Reading an interface: a nanobody against an ArsC family transcriptional regulator

The target is a bacterial ArsC family transcriptional regulator, or possibly one domain of it. The binder is a nanobody, a single antibody domain that makes contact mainly through three loops, CDR1, CDR2 and CDR3.

Target sequence: MDDNEFSYELRLIHKDNPKANEVREWMKKSGLDLKRFFNTNGKVFKELNLKVRWASLSEEELLSLLESDGMLHKRPVLVGDDFVLTGFKLAEWESKLKG

Starting nanobody: QVQLQESGGGLVQAGGSLRLSCAASEHIKGILEVGWFRQAPGKEREFVAAIMLASGSTYYADSVKGRFTISRDNAKRTQYLQMSSLKPEDTAVYYCAAILARGPESYGRNSRYWGQGTQVTVSS

Folding the sequences together gives this model.
Amino acid sequence: MDDNEFSYELRLIHKDNPKANEVREWMKKSGLDLKRFFNTNGKVFKELNLKVRWASLSEEELLSLLESDGMLHKRPVLVGDDFVLTGFKLAEWESKLKG
Amino acid sequence: QVQLQESGGGLVQAGGSLRLSCAASEHIKGILEVGWFRQAPGKEREFVAAIMLASGSTYYADSVKGRFTISRDNAKRTQYLQMSSLKPEDTAVYYCAAILARGPESYGRNSRYWGQGTQVTVSS
């Protein structure tokens, strides 16, 4: 998969948590809402009570929280030339990488 | 290494009040959020309250809203949890935490710091 003709970058997050500006660029490239980049079923998301707090937090604050802790980040992230995928869905990944 | 230290826990009767304090062993640059969490025996750690430092906004778990107040003295680098109308269900070990904003000074550092915990026991 990693050796096909498409140019892409796989971000595992645990080694290199994305910066806020990177996520902003990913949102623009993909059209995905910011919440799609959060691991909303994760323990840290629950610990910080982010489900309840979401509407009260600004985009800037949410991006800062996401940048602060990679456990909040949906993973993996696949960054292509004209797409970004968050989380693993086999059919979606196969479609973008062409098989 | 930075350590957070809670104090003010203890035994109190239902309906009573306690004030918890949390201080850092040294200055922590770039704090995004400070907060309080608790863990009762056999349960997962749960959110109690938080302050986002930039906006000053406070947040509370539904179970403590109206009874607990979080505050912070930035000059003393100390956060407080004022607990009122305490119930036996509030019995837990209470932990303070600080979440750091990412920046050049955050490389190689933990994203969150936790205290050791202080026991709060509310008797009926």

Residues are counted straight along each chain shown, not by an antibody numbering scheme. The structures and the effects on binding all come from a prediction model; they are presumably reasonable guesses, not measured results.

The starting design sits on a target surface built from helices and the loops between them. In CDR1, binder L32 lies against target S64 and L65, while binder E33 forms a salt bridge with target R53. In CDR2, binder M52 covers target L57 and E61, S55 hydrogen-bonds to E61, and Y59 rests on R53, S56 and L57. In CDR3, binder I99 meets target L48, R102 lies along E67 and S68, S111 hydrogen-bonds to the backbone of S68, and R112 pairs with E47. Framework residues F37 and F47 add greasy contact around target E47, L48 and N49. The surface thus mixes nonpolar patches with charges of both signs.

Each variant below starts from the best design so far. Try to guess each answer before reading it.

1. What happens if two contact residues both become large aromatics, L32F in CDR1 and R102W in CDR3? Binder L32 touches target S64 and L65; binder R102 lies against E67 and S68. Prediction: the pair is strongly disfavored by the calculation, and the starting design remains the best so far. The model finds no dependable placement for either new side chain, so there are no new contacts to read. Losing a positive charge beside acidic E67 may contribute, but the two changes are not separated.

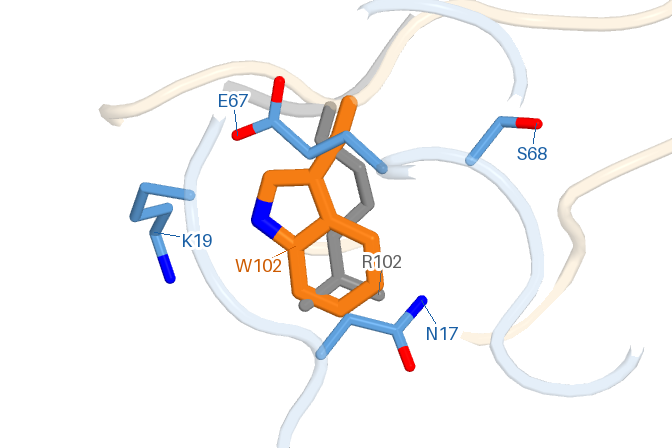
R102W in close-up, with the old side chain in gray, the new one in orange and target residues N17, K19, E67 and S68 in blue. The close-ups each come from a single predicted structure, whose polar contacts are dashed; the text follows the consensus of the predictions, so the two can differ.

2. Does L100 in CDR3 matter, when it only grazes target S68? The variant L100A trims it to a small side chain. Prediction: binding is greatly reduced, and the starting design stays in place. Again the model gives no trustworthy pose. Such a slight contact does not explain so large a drop, and the cause is left open.

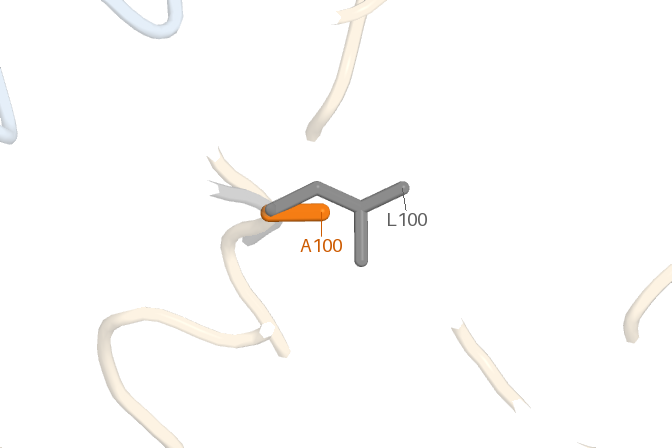
L100A in close-up, with no target residue close enough to be drawn.

3. Can a CDR2 residue without a steady target contact be put to use? S57N replaces a small polar side chain with a longer one ending in an amide. Prediction: the change comes out ahead, and N57 is carried forward. N57 now lightly touches target E61, and binder I99 gains contact with L65. Elsewhere F37 loses E47, M52 loses L57 and Y59 loses R53. A polar amide suits the neighborhood of an acid, which may help, though the contacts as a whole do not clearly account for the gain.

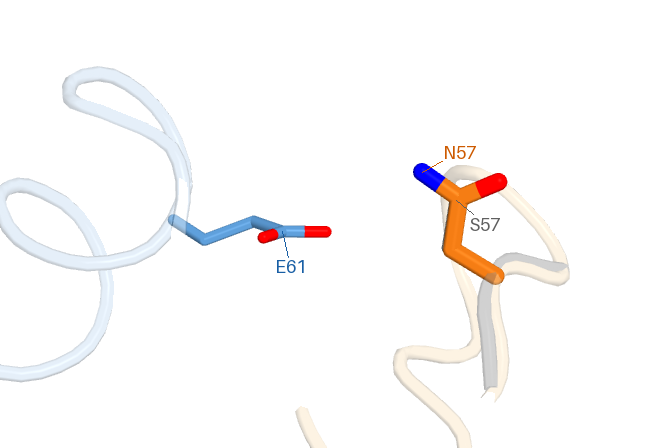
S57N in close-up, with the old binder laid onto the new pose and target residue E61 drawn.

4. Would a positive charge serve CDR2 better than an aromatic ring? This variant combines Y59R with L100A. Binder Y59 now lies against target S56, L57 and E61 and hydrogen-bonds to E61; L100 still only brushes S68. Prediction: the pair is disfavored, and the design with N57 remains the best so far. R59 forms a salt bridge with E61 and a hydrogen bond to the backbone of S56, but no longer covers L57. M52 regains L57, while L32 loses L65. Giving up the ring's nonpolar contact may outweigh the new charge pairing, though L100A could share the blame.

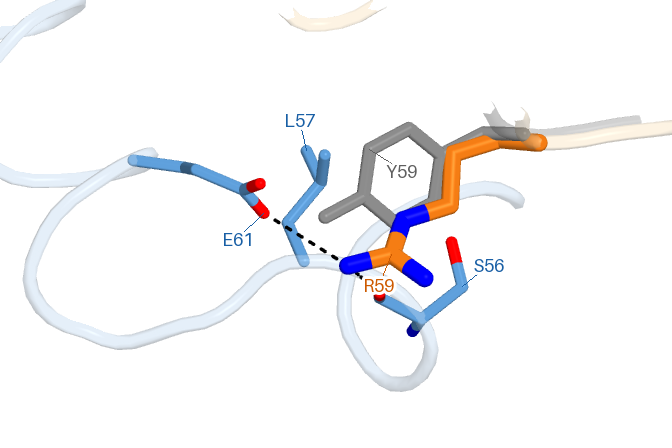
Y59R in close-up, with target residues S56, L57 and E61.

5. Is there room for an aromatic ring at the center of CDR2? The changes are M52F and A54S. Binder M52 rests on target E61, and A54 has no steady target contact. Prediction: the pair is advantageous, and both changes are carried forward. F52 reaches L57, E61 and L65, while S54 still touches nothing steadily; N57 now hydrogen-bonds to E61. The contacts suggest that a broad nonpolar ring suits the L57 and L65 patch, but the pair was not tested apart.

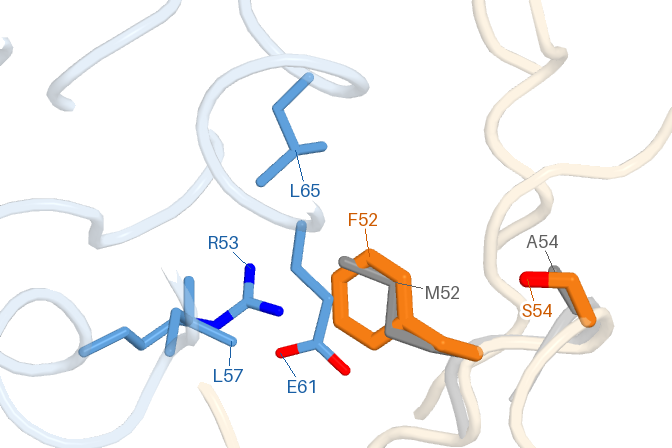
M52F and A54S in close-up, with target residues R53, L57, E61 and L65.

6. How much side chain do positions 32 and 100 need? L32V shortens the CDR1 residue that touches target S64 and L65, and L100S swaps a greasy side chain grazing S68 for a small polar one. Prediction: binding is essentially unchanged, so the best design so far is kept. V32 holds S64 but not L65, and S100 still grazes S68. S55 gains a hydrogen bond to E61 and A101 meets S68, while R102 loses N17 and E67, and R112 loses L48. Gains and losses may simply offset each other.

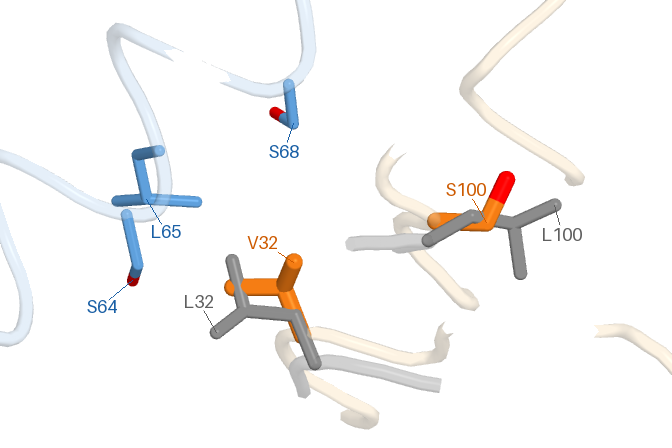
L32V and L100S in close-up, with target residues S64, L65 and S68.

7. What if position 32 is cut back further? L32A is tested alone, replacing the leucine that lies against target S64 and L65. Prediction: the variant comes out behind, and L32 stays. A32 makes only a slight contact with S64, even though S55 gains a hydrogen bond to E61. Alanine is probably too small to supply the nonpolar contact that leucine gives here.

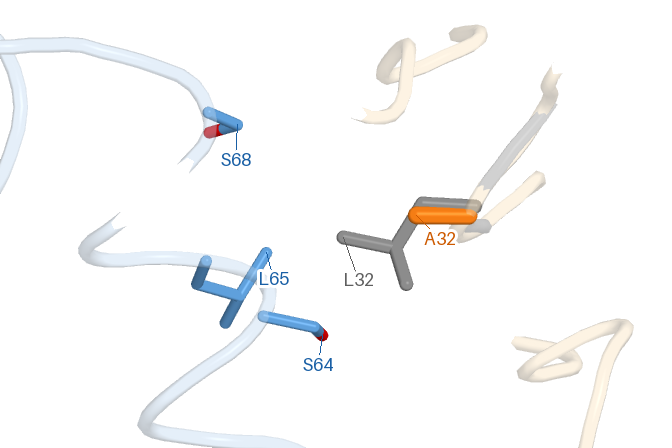
L32A in close-up, with target residues S64, L65 and S68.

8. Can a large ring stand in for a charge in CDR1? E33W is paired with L100T. Binder E33 forms a salt bridge with target R53, and L100 grazes S68. Prediction: the pair is strongly disfavored, leaving the best design so far as it was. No reliable pose emerges for either new residue. Removing the negative charge that faces R53 is a plausible cost, but L100T was changed at the same time.

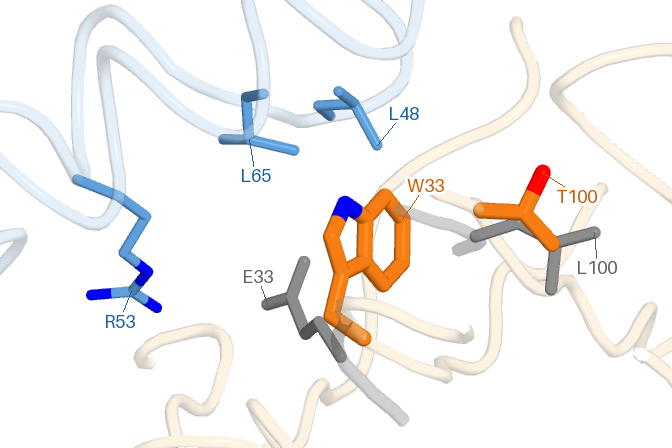
E33W and L100T in close-up, with target residues L48, R53 and L65.

9. Would a ring with a polar end improve on leucine at position 32? L32Y replaces the side chain resting on target S64 and L65. Prediction: the change is severely damaging, and L32 is retained. Y32 touches S64 and S68 and hydrogen-bonds to E67, but misses L65. S55 gains a hydrogen bond to E61, while R102 loses N17 and E67. The larger, more polar side chain may suit this spot poorly. The lost contacts alone do not settle it, since the valine variant lost the same ones without a clear penalty.

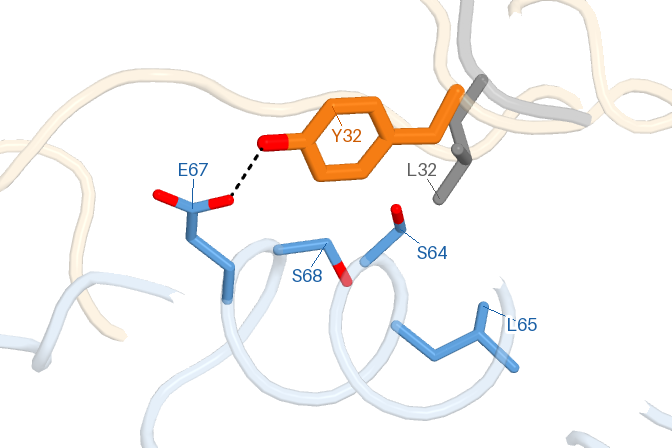
L32Y in close-up, with target residues S64, L65, E67 and S68.

10. What does a negative charge do near the end of CDR3? S111D alters a serine that now touches target D69 and hydrogen-bonds to it. Prediction: binding is reduced, and S111 stays. D111 sits close to D69, placing two negative charges side by side. Their repulsion is the likely reason.

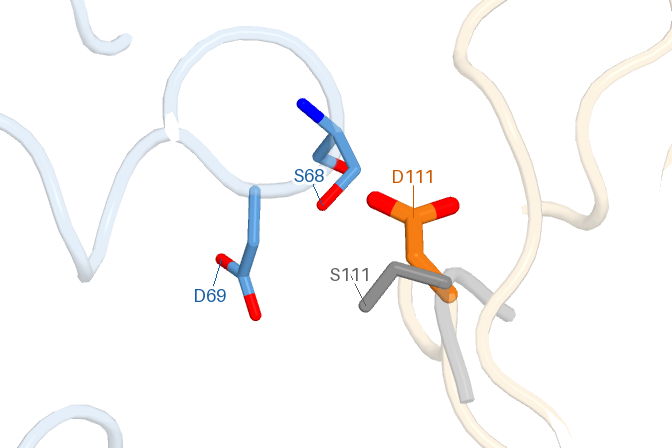
S111D in close-up, with target residues S68 and D69.

11. Can the ring at position 59 be smaller and more polar? Y59H replaces the CDR2 tyrosine that covers target S56, L57 and E61 and hydrogen-bonds to E61. Prediction: the change is favored by the calculation, and H59 is carried forward. H59 keeps L57, E61 and the hydrogen bond, giving up only the contact with S56. A compact, polar aromatic may be a better match for a site that pairs a leucine with an acid.

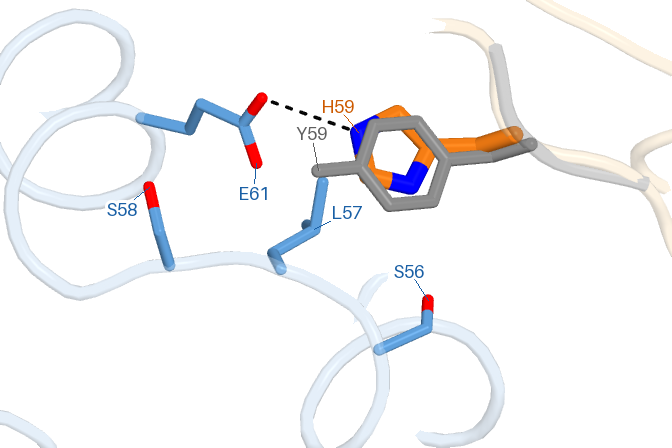
Y59H in close-up, with target residues S56, L57, S58 and E61.

12. Would a large aromatic find more to hold beside target D69? S111Y replaces the serine that touches D69 and hydrogen-bonds to it. Prediction: the variant falls far behind, and S111 is kept. Y111 only skims S68 and D69, and the hydrogen bond is gone. The bulky ring probably gains too little here to repay that loss.

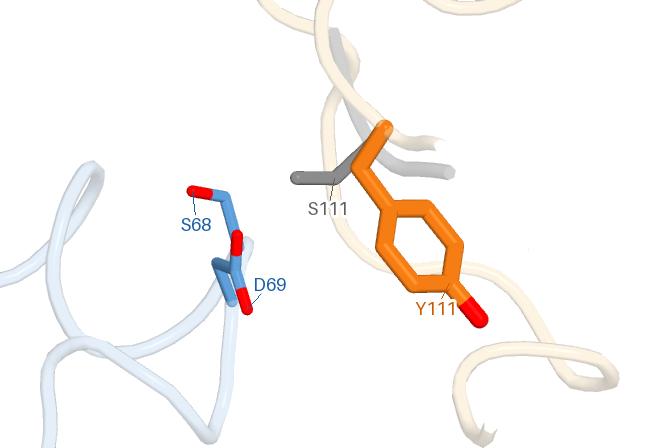
S111Y in close-up, with target residues S68 and D69.

13. How much rests on the side chain at position 59? H59G removes it, along with its contacts to target L57 and E61 and its hydrogen bond to E61. Prediction: binding is greatly reduced, so H59 stays. G59 has no steady target contact. S55 gains a hydrogen bond to E61, but F37 loses L48, the backbone of F47 loses its hydrogen bond to N49, and R112 loses V44. The missing ring is the likeliest cause, as glycine offers nothing to replace it.

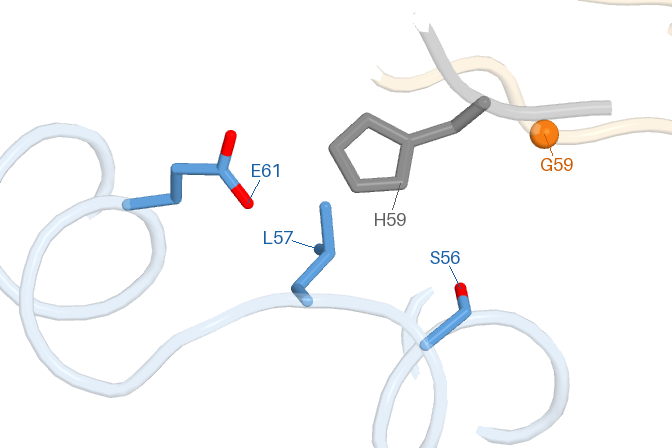
H59G in close-up, with target residues S56, L57 and E61.

14. What if position 111 carries a positive charge? S111K is combined with A50S in CDR2. Binder S111 touches and hydrogen-bonds to target D69, while A50 lightly meets R53. Prediction: the pair is advantageous, and both changes are carried forward. K111 lies against D69 without the hydrogen bond, and S50 touches R53 as lightly as before. R102 gains a salt bridge with D16 and contact with K19, while I99 loses L65. Opposite charges at K111 and D69 may help, but A50S is not ruled out as a contributor.

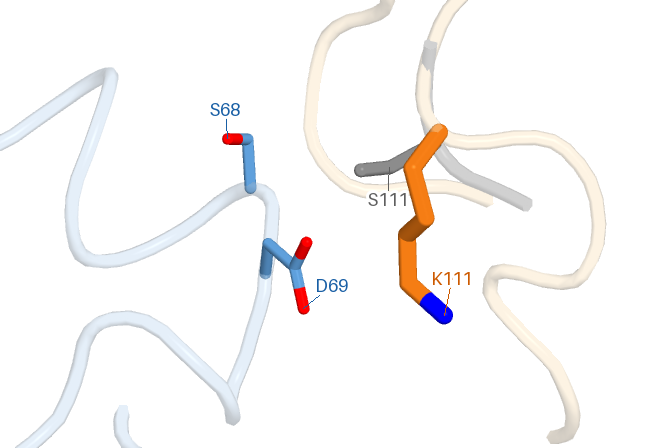
S111K in close-up, with target residues S68 and D69.

15. Which matters at these two positions, shape or charge? F52Y adds a polar group to the CDR2 ring that covers target L57, E61 and L65. R112A removes a CDR3 arginine that touches V44 and L48 and forms salt bridges with E47 and D69. Prediction: the pair is heavily damaging, and the best design so far stands. Y52 keeps all three contacts, but A112 has none that is steady, and framework W114 loses its contact and hydrogen bond with E47. Losing a positive charge between two acids is the likelier cause, though F52Y is not cleared.

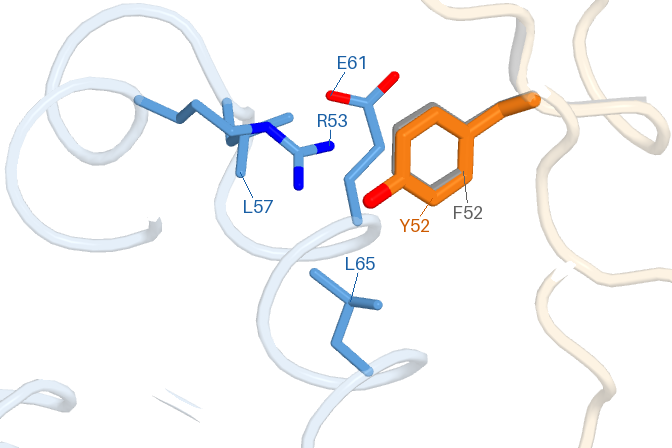
F52Y in close-up, with target residues R53, L57, E61 and L65.

16. Are all positive side chains equal here? S50R puts a charge where serine lightly touches target R53, and R102K exchanges one positive residue for another. Binder R102 pairs with D16, hydrogen-bonds to N17 and its backbone, and lies along N17, K19 and E67. Prediction: the pair comes out far behind, and neither change is kept. R50 pairs with E61 but crowds R53, a like charge. K102 only skims D16, N17, E67 and S68. F52 and H59 lose L57, H59 gains S56, and N57 loses its hydrogen bond to E61. Repulsion at R53 and the weaker grip of K102 may both contribute.

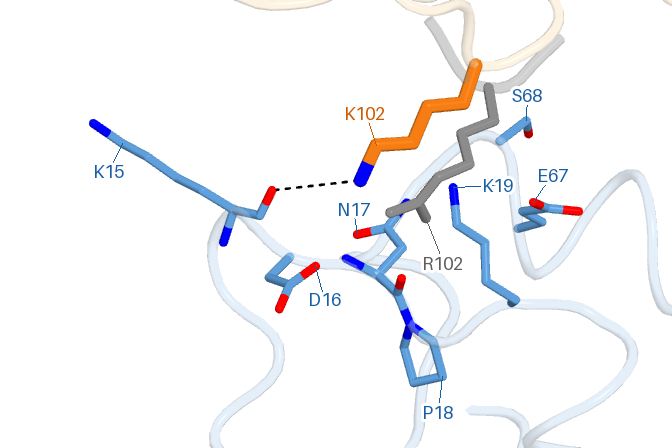
R102K in close-up, with target residues K15, D16, N17, P18, K19, E67 and S68.

The best design overall is the one from variant 14. It carries A50S, M52F, A54S, S57N, Y59H and S111K, and its predicted binding is greatly improved over the start.

Final nanobody: QVQLQESGGGLVQAGGSLRLSCAASEHIKGILEVGWFRQAPGKEREFVASIFLSSGNTHYADSVKGRFTISRDNAKRTQYLQMSSLKPEDTAVYYCAAILARGPESYGRNKRYWGQGTQVTVSS

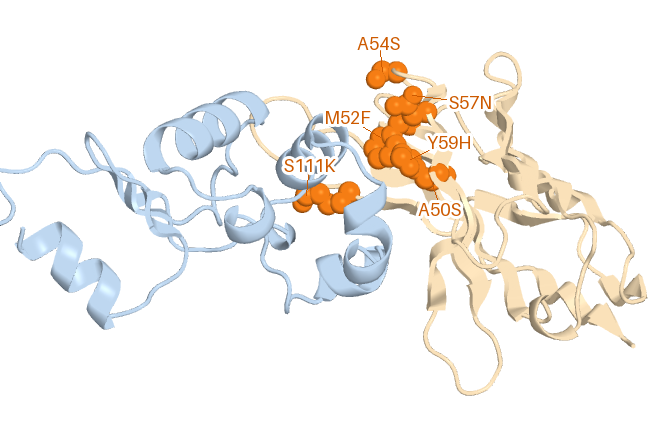
The whole final complex, with the target in pale blue, the binder in pale orange and the side chains that differ from the start as orange spheres.

What does this target want from a binder? The predictions favor a nonpolar core facing target L57, S64 and L65. At position 32, leucine is the safest choice: alanine is too small, tyrosine fares badly, and valine is tolerated alongside L100S. At position 52, phenylalanine looks suitable, though it was only tested with partners. Position 59 wants a compact aromatic that covers L57 and hydrogen-bonds to E61; histidine is preferred to tyrosine, and glycine is to be avoided. Asparagine at 57 adds a useful polar contact with E61.

Around that core, charges should be matched. The predictions favor keeping E33 opposite target R53, R112 near E47 and D69, and R102 near D16, N17 and E67, although each was only changed together with another residue. At 111, beside D69, avoid aspartate and tyrosine; lysine looks promising, with the credit shared with A50S. A positive charge at 50, close to R53, is a risk. L100 is best left alone, since its replacements gave mixed results that its slight contact does not explain.